# Nanobody edits against a bacterial Roadblock/LAMTOR2 domain

A lone aspartate stands out on this bacterial Roadblock/LAMTOR2 domain-containing protein: it is the only acidic residue in a site formed by largely hydrophobic strands, a helix and surrounding loops. All structures and outcomes here are model predictions, untested by experiment.

Target sequence: MQQLPGVTSVGIVSGAGQLVTSNPPMEAEVGNVAMSMFANLGVQIKRMQRGTLKRILLETEQGITLLSGLADGSLMVVFVNSTDGFNLSKLMETAASL

Starting nanobody (VHH): DVQLVESGGGLVQAGGSLGLSCAASGTTSSFNIMGWYRQAPGKQREMVATSYPGGGTYYADSAKGRFTISRDNAKNTVYLQMNSLKPEDTAVYYCNYIDLNRILGRPNYWGQGTQVTVSS

In silico complex, binder last:
């Protein structure tokens, strides 16, 4: 399975936190962890009167992690472990189109 | 590159039904989001129904209860069954394909559209 430059893996997590599918395979616990993080921050963002949380972008020692909400209540999880040729603007544009 | 071919459009009386299909060919993958959008004259293109990997679906309020999206992953084909059609459903219907293996490349593809006309 081919990966795009900069993107290490993409996964889809159900609204219940189940990792439904990913490429390449992810650990199943990613689903629950990612959804819990997204839901918790979403509640706090609404408390701040900043509206509905759309995406979370994280920078860590291992690279960039994007959590992006989809219309059906599922979550797209993207791990980017390499900075070589990475285009953050393109990633965010694509996420916004979903 | 991905090429999308829509079919199934046409003229139908109010209350009738139509089935649309869209076949994706070329450099496709099974890790994709496919869906249907429509655009009526003088209006912005709007989402009608979306099919996600793993079987999730989402419908615009105007489509809920009347339209059903389904897909055949082996054929890279998405379908839209439209029932109880109304004149306000008249529009050009577009197939959309987003390849999740090409997020940083060119992931997003559109069909040429198929006209649906619902007469009163």
């Amino acid at each position: 399975m081919q990966q795009l430059p900069g993107v290490t893996s993409v996964g889809i997590v159900s609204g219940a936190g189940q990792l439904v599918t990913s490429n390449p395979p992810m650990e199943a616990e990613v689903g629950n962890v990612a959804m819990s993080m997204f839901a918790n921050l979403g509640v706090q963002i609404k408390r701040m009167q900043r509206g509905t949380l759309k995406r979370i972008l994280l920078e860590t020692e291992q690279g960039i992690t994007l959590l992006s909400g989809l219309a059906d209540g599922s979550l797209m999880v993207v791990f980017v472990n390499s900075t070589d040729g990475f285009n953050l603007s393109k990633l965010m544009e694509t996420a916004a189109s979903l | 590159d991905v090429q999308l071919v829509e079919s199934g459009g046409g003229l139908v009386q109010a209350g009738g039904s139509l089935g649309l299909s869209c076949a994706a060919s070329g450099t496709t993958s099974s890790f994709n989001i496919m869906g249907w959008y429509r655009q009526a004259p003088g209006k912005q293109r709007e989402m009608v129904a979306t099919s996600y990997p793993g079987g999730g679906t989402y419908y615009a309020d105007s489509a809920k209860g009347r339209f059903t999206i389904s897909r055949d992953n082996a054929k890279n084909t998405v379908y839209l069954q439209m029932n109880s059609l109304k004149p306000e459903d008249t529009a050009v219907y577009y197939c959309n394909y987003i390849d999740l293996n090409r997020i940083l490349g060119r992931p997003n593809y559109w069909g040429q559209g198929t006209q649906v006309t619902v007469s009163s």

Numbering is sequential along each chain, without an antibody numbering scheme. Every edit is to the nanobody, and each trial is compared with the reference, the best design so far.

## Trial 1: Y58F + G105A

Tyr58 in CDR2 rests against target Ala71 and Asp72, while the backbone of Gly105 in CDR3 hydrogen-bonds to target Lys90. Predicted affinity is essentially unchanged, so the reference stays. Phe58 retains only Ala71, and Ala105 keeps the bond, suggesting that the tyrosine hydroxyl contributes little.

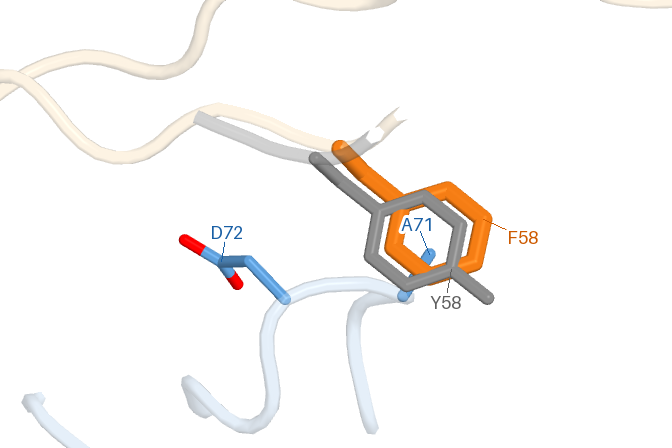
Y58F beside target Ala71 and Asp72, with the old side chain gray, the new one orange and target residues blue. Throughout, dashed lines are the polar contacts of just the one model drawn; only those that persist from model to model count as bonds in the text.

## Trial 2: Y58S + R102P

Tyr58 meets the target's Ala71–Asp72 loop, and Arg102 in CDR3 lies against target Leu4. The pair is predicted to be severely damaging and is dropped. No reliable pose emerges. Proline may distort CDR3 by restricting its backbone, although this trial cannot separate the edits.

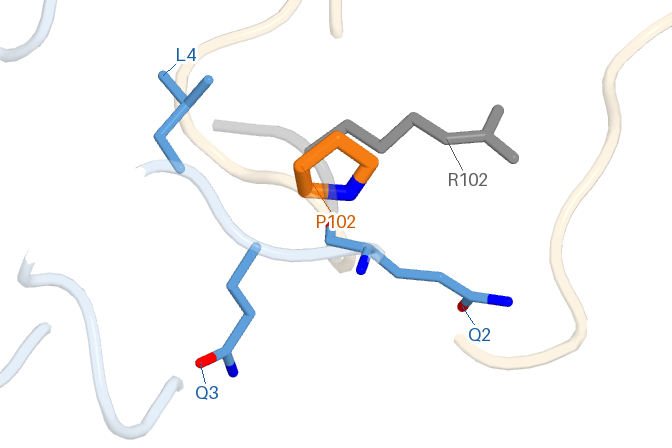
R102P near target Gln2, Gln3 and Leu4.

## Trial 3: T57I + G105Y

Thr57 in CDR2 grazes target Asp72, and Gly105 bonds to target Lys90. Both edits together are predicted to be tolerated, without displacing the reference. Ile57 remains peripheral, Tyr105 finds no steady partner, and binder Leu104 also leaves Lys90. Holding that lysine appears optional.

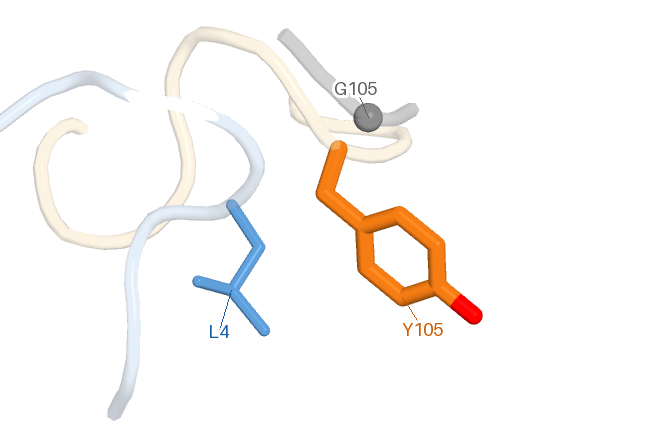
G105Y near target Leu4.

## Trial 4: G56S + Y58A

Gly56 in CDR2 only brushes target Asp72, which Tyr58 contacts along with Ala71. Predicted binding holds level, and the reference stands. Ser56 hydrogen-bonds to Asp72 and Ala58 still reaches both loop residues, so the aromatic ring seems dispensable.

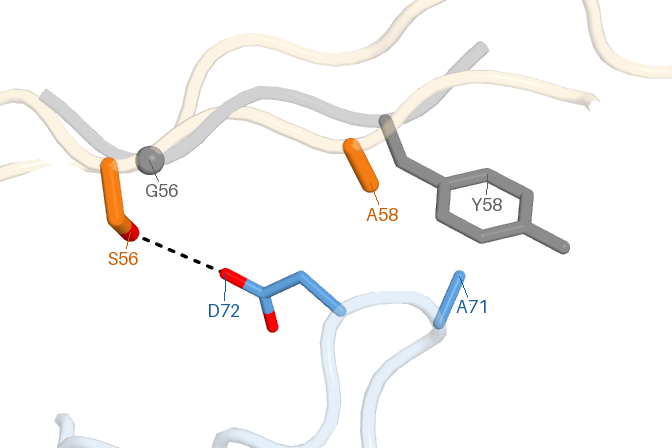
G56S + Y58A beside target Ala71 and Asp72.

## Trial 5: P53I + I98S

Pro53 in CDR2 contacts target Ile12, and Ile98 in CDR3 contacts target Leu98. Predicted affinity decreases, and neither edit is kept. Ile53 preserves its contact, but Ser98 scarcely reaches the leucine, which binder Tyr52 and Leu100 now engage. Lost hydrophobic bulk or lost proline rigidity could be responsible.

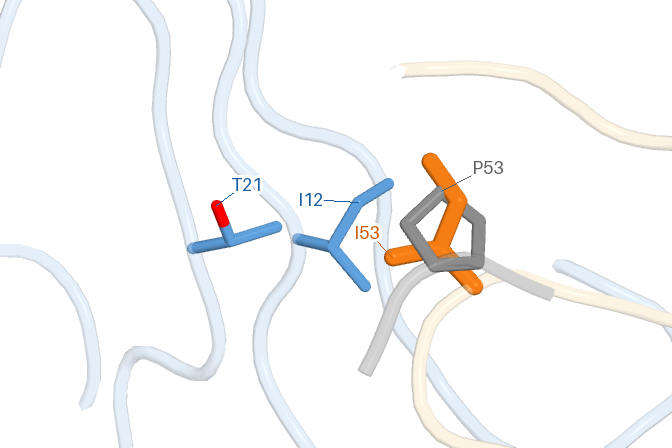
P53I beside target Ile12 and Thr21.

## Trial 6: P53K + G54K

Pro53 sits on target Ile12, while neighboring Gly54 skims target Val20. The lysines are predicted to weaken binding and are discarded. Lys53 has no steady contact, and Lys54 only grazes Val20 and Thr21. These mostly nonpolar strands probably offer little to charged side chains.

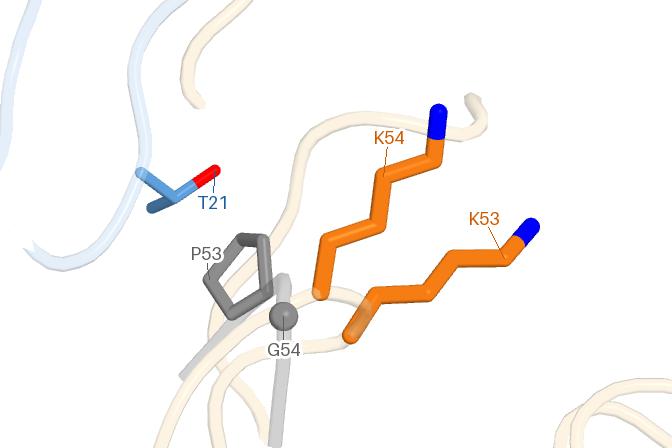
P53K + G54K near target Thr21, with the old binder laid onto the new pose.

## Trial 7: Y52L + G54S

Tyr52 in CDR2 spans target Leu70 and Asp72, and Gly54 lies at the fringe of target Val20. Predicted affinity decreases sharply, leaving the reference in place. The complex cannot be modelled convincingly. Leucine may be a poor substitute for the ring, or the loop may need glycine's flexibility.

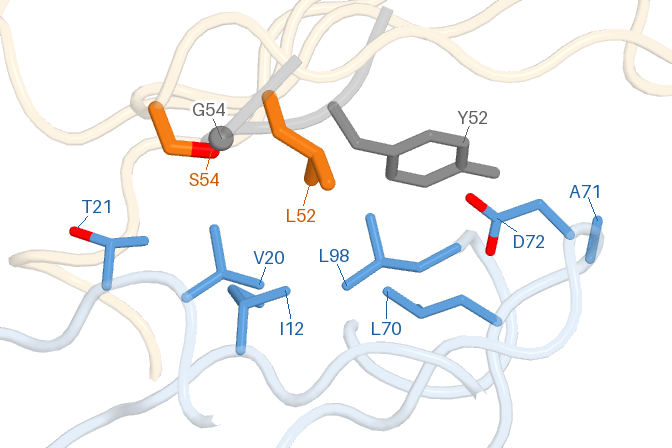
Y52L + G54S amid target Ile12, Val20, Leu70 and Asp72.

## Trial 8: T57A + P107A

Thr57 has marginal contact with target Asp72, as does CDR3's Pro107 with target Thr94. Predicted affinity increases greatly, and this design becomes the reference. Neither alanine makes substantial contact. Elsewhere, framework Tyr37 and Met47 gain target Ala71 and Asp72, binder Ile33 moves from target Leu98 to Ile12, and binder Phe31 and Tyr52 lose Ile12 and Leu70, respectively. The benefit may come indirectly from the nanobody reseating, with neither edit isolated.

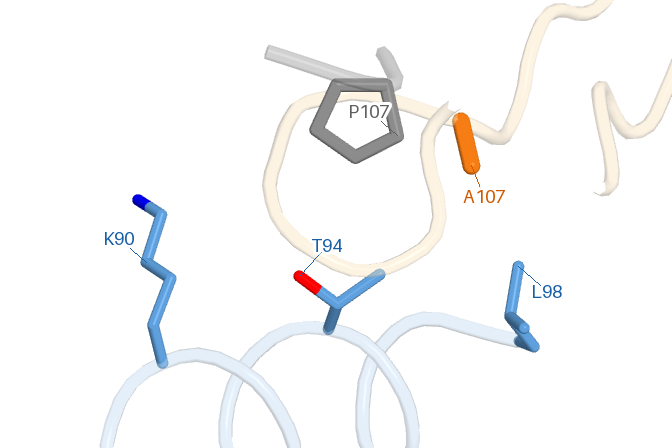
P107A near target Lys90, Thr94 and Leu98.

## Trial 9: F31W + L104P

Phe31 in CDR1 now covers target Met1, Val10, Ser22 and Asn23, while Leu104 nestles among target Leu4, Val7, Phe86 and Leu91. The combination is predicted to weaken binding greatly and is set aside. Trp31 adds a hydrogen bond to target Thr21, but Pro104 loses Leu4 and Val7, and binder Ile103 sheds hydrophobic contacts too. Disrupted CDR3 packing is a plausible cause.

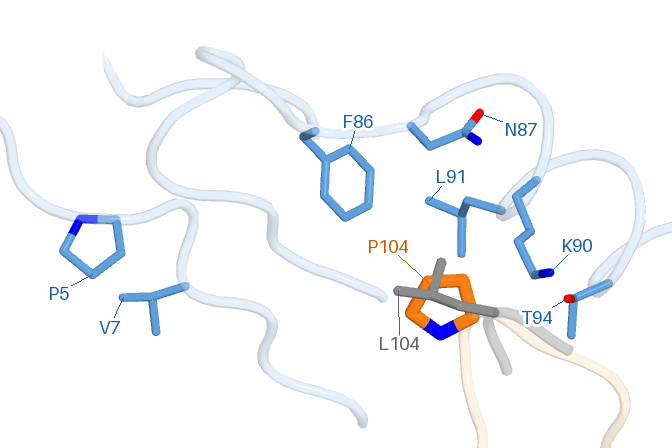
L104P among target Val7, Phe86, Lys90 and Leu91.

## Trial 10: Y58S + I103L

Tyr58 now only grazes target Asp72. Ile103 in CDR3 contacts target Leu4, Val10, Val78 and Leu91, and its backbone bonds to Thr94. The edits are predicted to be advantageous, and both enter the reference. Ser58 remains marginal. Leu103 trades Leu4 and Val78 for Met76, and binder Leu100 gains Val10, perhaps a better fit between strands and helix. Serine's acceptability here points toward Pro102 as the problem in trial 2.

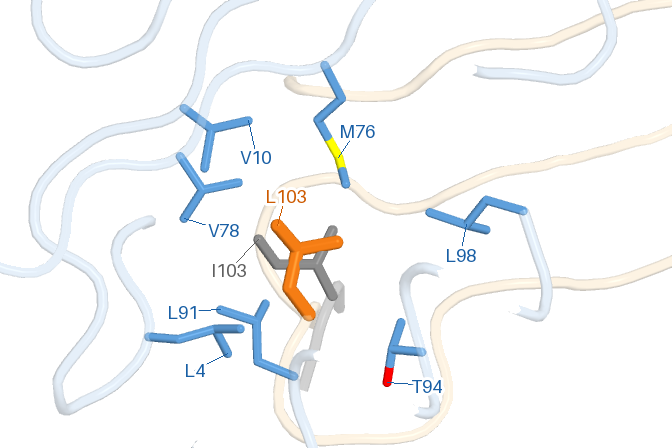
I103L among target Val10, Met76, Val78 and Leu91.

## Trial 11: S58A + L103I

Ser58 brushes target Asp72, and Leu103 fills the pocket lined by target Val10, Met76 and Leu91. Predicted affinity hardly moves, so the reference is retained. Ala58 has no steady contact, while Ile103 recovers its earlier partners. Both isomers seem to fit, which cautions against crediting leucine alone for the previous gain.

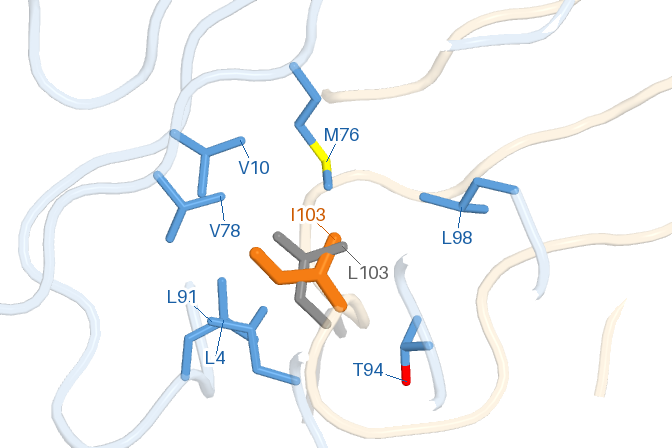
L103I among target Leu4, Val10, Val78 and Leu91.

## Trial 12: L103Y + N108M

Leu103 occupies that pocket, while Asn108 in CDR3 touches target Leu98 and hydrogen-bonds to the backbone of Ser97. The pair is predicted to be highly damaging and goes no further. No dependable pose is found. Tyrosine may crowd the pocket, and methionine cannot reproduce asparagine's side-chain bond.

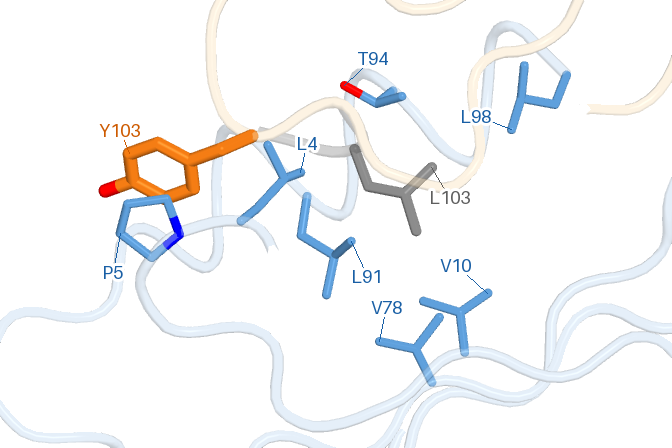
L103Y near target Val10, Val78 and Leu91, with the variant laid onto the reference pose.

## Trial 13: I33L + L103A

Ile33 in CDR1 leans on target Ile12, and Leu103 on target Val10, Met76 and Leu91. Predicted affinity decreases steeply, and the reference is unchanged. The pose shifts: Leu33 just reaches target Leu70, Ala103 moves to target Gln3 and Leu4, and binder Leu104 leaves Phe86 and Leu91. Alanine is probably too small to anchor CDR3, though Leu33 may contribute.

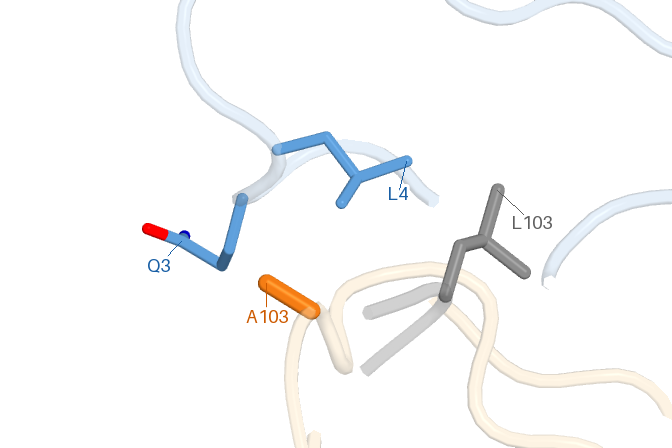
L103A near target Gln3 and Leu4, with the old binder laid onto the new pose.

## Trial 14: G56R + L100E

Gly56 now skims target Val20, and Leu100 in CDR3 covers target Val10 and Ile12. These edits are predicted to weaken binding severely and are not adopted. The model yields no trustworthy pose. Burying glutamate against hydrophobic strands is a likely penalty, while arginine's share is unknown.

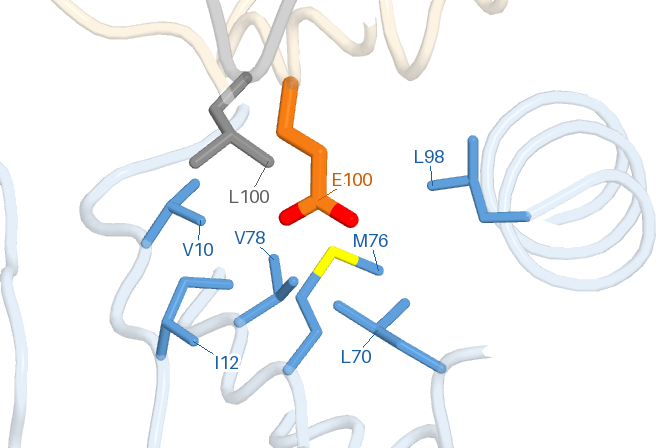
L100E near target Val10, Ile12 and Leu70, with the variant laid onto the reference pose.

## Trial 15: S30T + G56Y

Ser30 in CDR1 has no steady partner, and Gly56 hardly reaches target Val20. The pair is predicted to strengthen binding and becomes the reference. Thr30 stays uninvolved, whereas Tyr56 lies across target Ser14 and Val20. Binder Tyr52 gains target Leu70 and Asp72, and Ser58 replaces binder Thr50 in bonding to Asp72. The added ring is the likelier contributor, since it covers more surface.

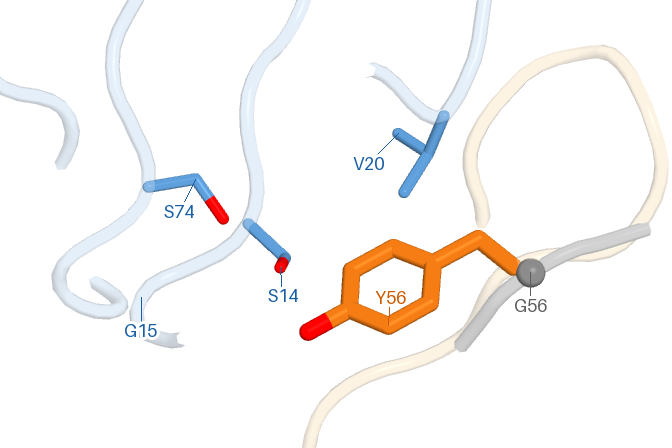
G56Y beside target Ser14, Gly15 and Val20.

## Trial 16: F31Y + Y56T

Phe31 contacts target Val10, Ser22 and Asn23, and Tyr56 covers target Ser14 and Val20. A large decrease in predicted affinity rules the pair out. Tyr31 bonds to the target backbone at Val10 and Asn23, but Thr56 keeps only Val20. Binder Asn101 loses its bond to Asn23, and Tyr52 leaves Leu70. The new bonds apparently fail to compensate.

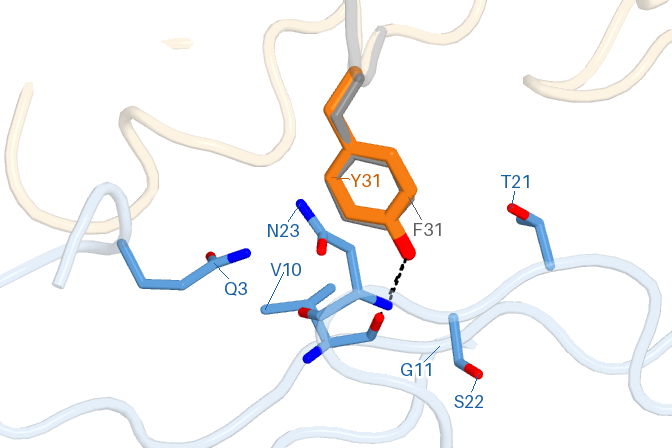
F31Y among target Val10, Thr21, Ser22 and Asn23.

## Trial 17: Y56S + L103F

Tyr56 rests on target Ser14 and Val20, while Leu103 contacts target Val10, Met76, Leu91 and Thr94. Predicted binding weakens markedly, so the reference holds. Ser56 only grazes Val20, and binder Tyr52 and Ser58 release Asp72. Phe103 gains target Leu4 but loses Leu91 and the backbone bond to Thr94. Poor ring fit and reduced CDR2 coverage may both matter.

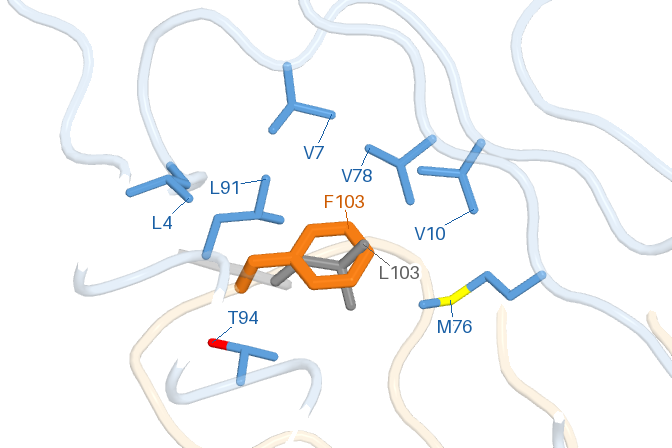
L103F among target Leu4, Val10, Met76 and Thr94.

## Trial 18: L103I + N108D

Leu103 sits in its pocket, and Asn108 engages target Ser97 and Leu98. The edits are predicted to be strongly damaging and are left out. No credible pose results. Because Ile103 was tolerated earlier, Asp108 is the stronger suspect: it adds charge and cannot donate a side-chain hydrogen bond to a backbone carbonyl.

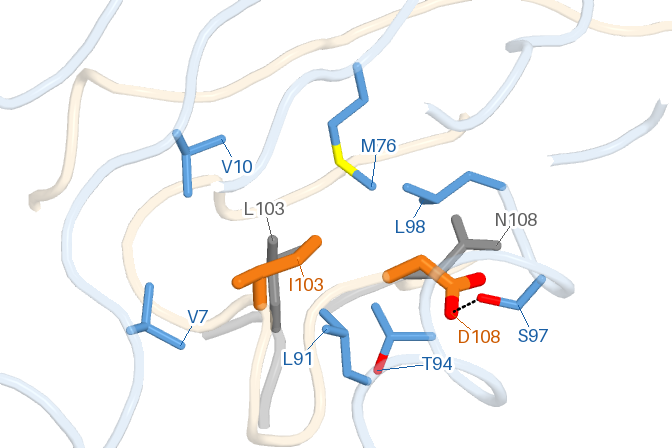
L103I + N108D near target Val10, Leu91, Ser97 and Leu98.

## The resulting design

The best design comes from trial 15 and carries S30T + G56Y + T57A + Y58S + I103L + P107A. Its interface is modelled with confidence, and its predicted affinity is far above that of the start.

Final sequence: DVQLVESGGGLVQAGGSLGLSCAASGTTSTFNIMGWYRQAPGKQREMVATSYPGGYASYADSAKGRFTISRDNAKNTVYLQMNSLKPEDTAVYYCNYIDLNRLLGRANYWGQGTQVTVSS

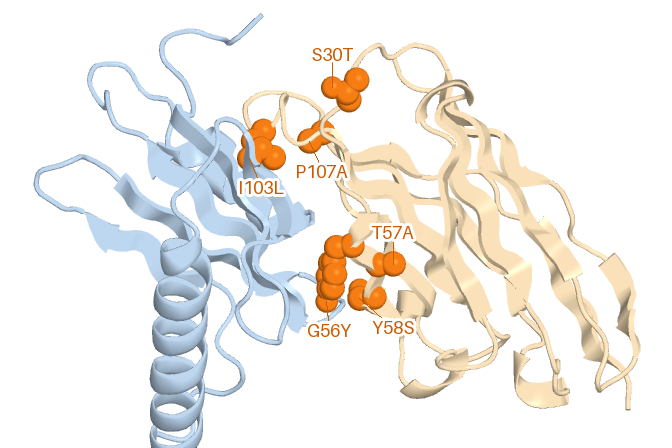
The final complex, with the target pale blue, the binder pale orange and side chains that differ from the start as orange spheres.

## What this target wants

The predictions favor an aliphatic CDR3 core: leucine or isoleucine at binder position 103 against target Val10 and Leu91, Leu100 over target Val10 and Ile12, Leu104 against target Phe86 and Leu91, and Ile98 on target Leu98. Binder Asn101 and Asn108 supply neutral hydrogen bonds to target Asn23 and the Ser97 backbone.

Around that core, they favor aromatics: binder Phe31 by target Val10 and Asn23, Tyr52 between target Ile12, Leu70 and Asp72, and Tyr56 over target Ser14 and Val20. Small residues suffice at binder position 58, and the alanine pair at 57 and 107 is worth keeping.

They disfavor aromatics or alanine at binder position 103, proline at 102 or 104, acids at 100 or 108, and lysines at 53 and 54. Every trial pairs its edits, so each single-position preference remains an inference.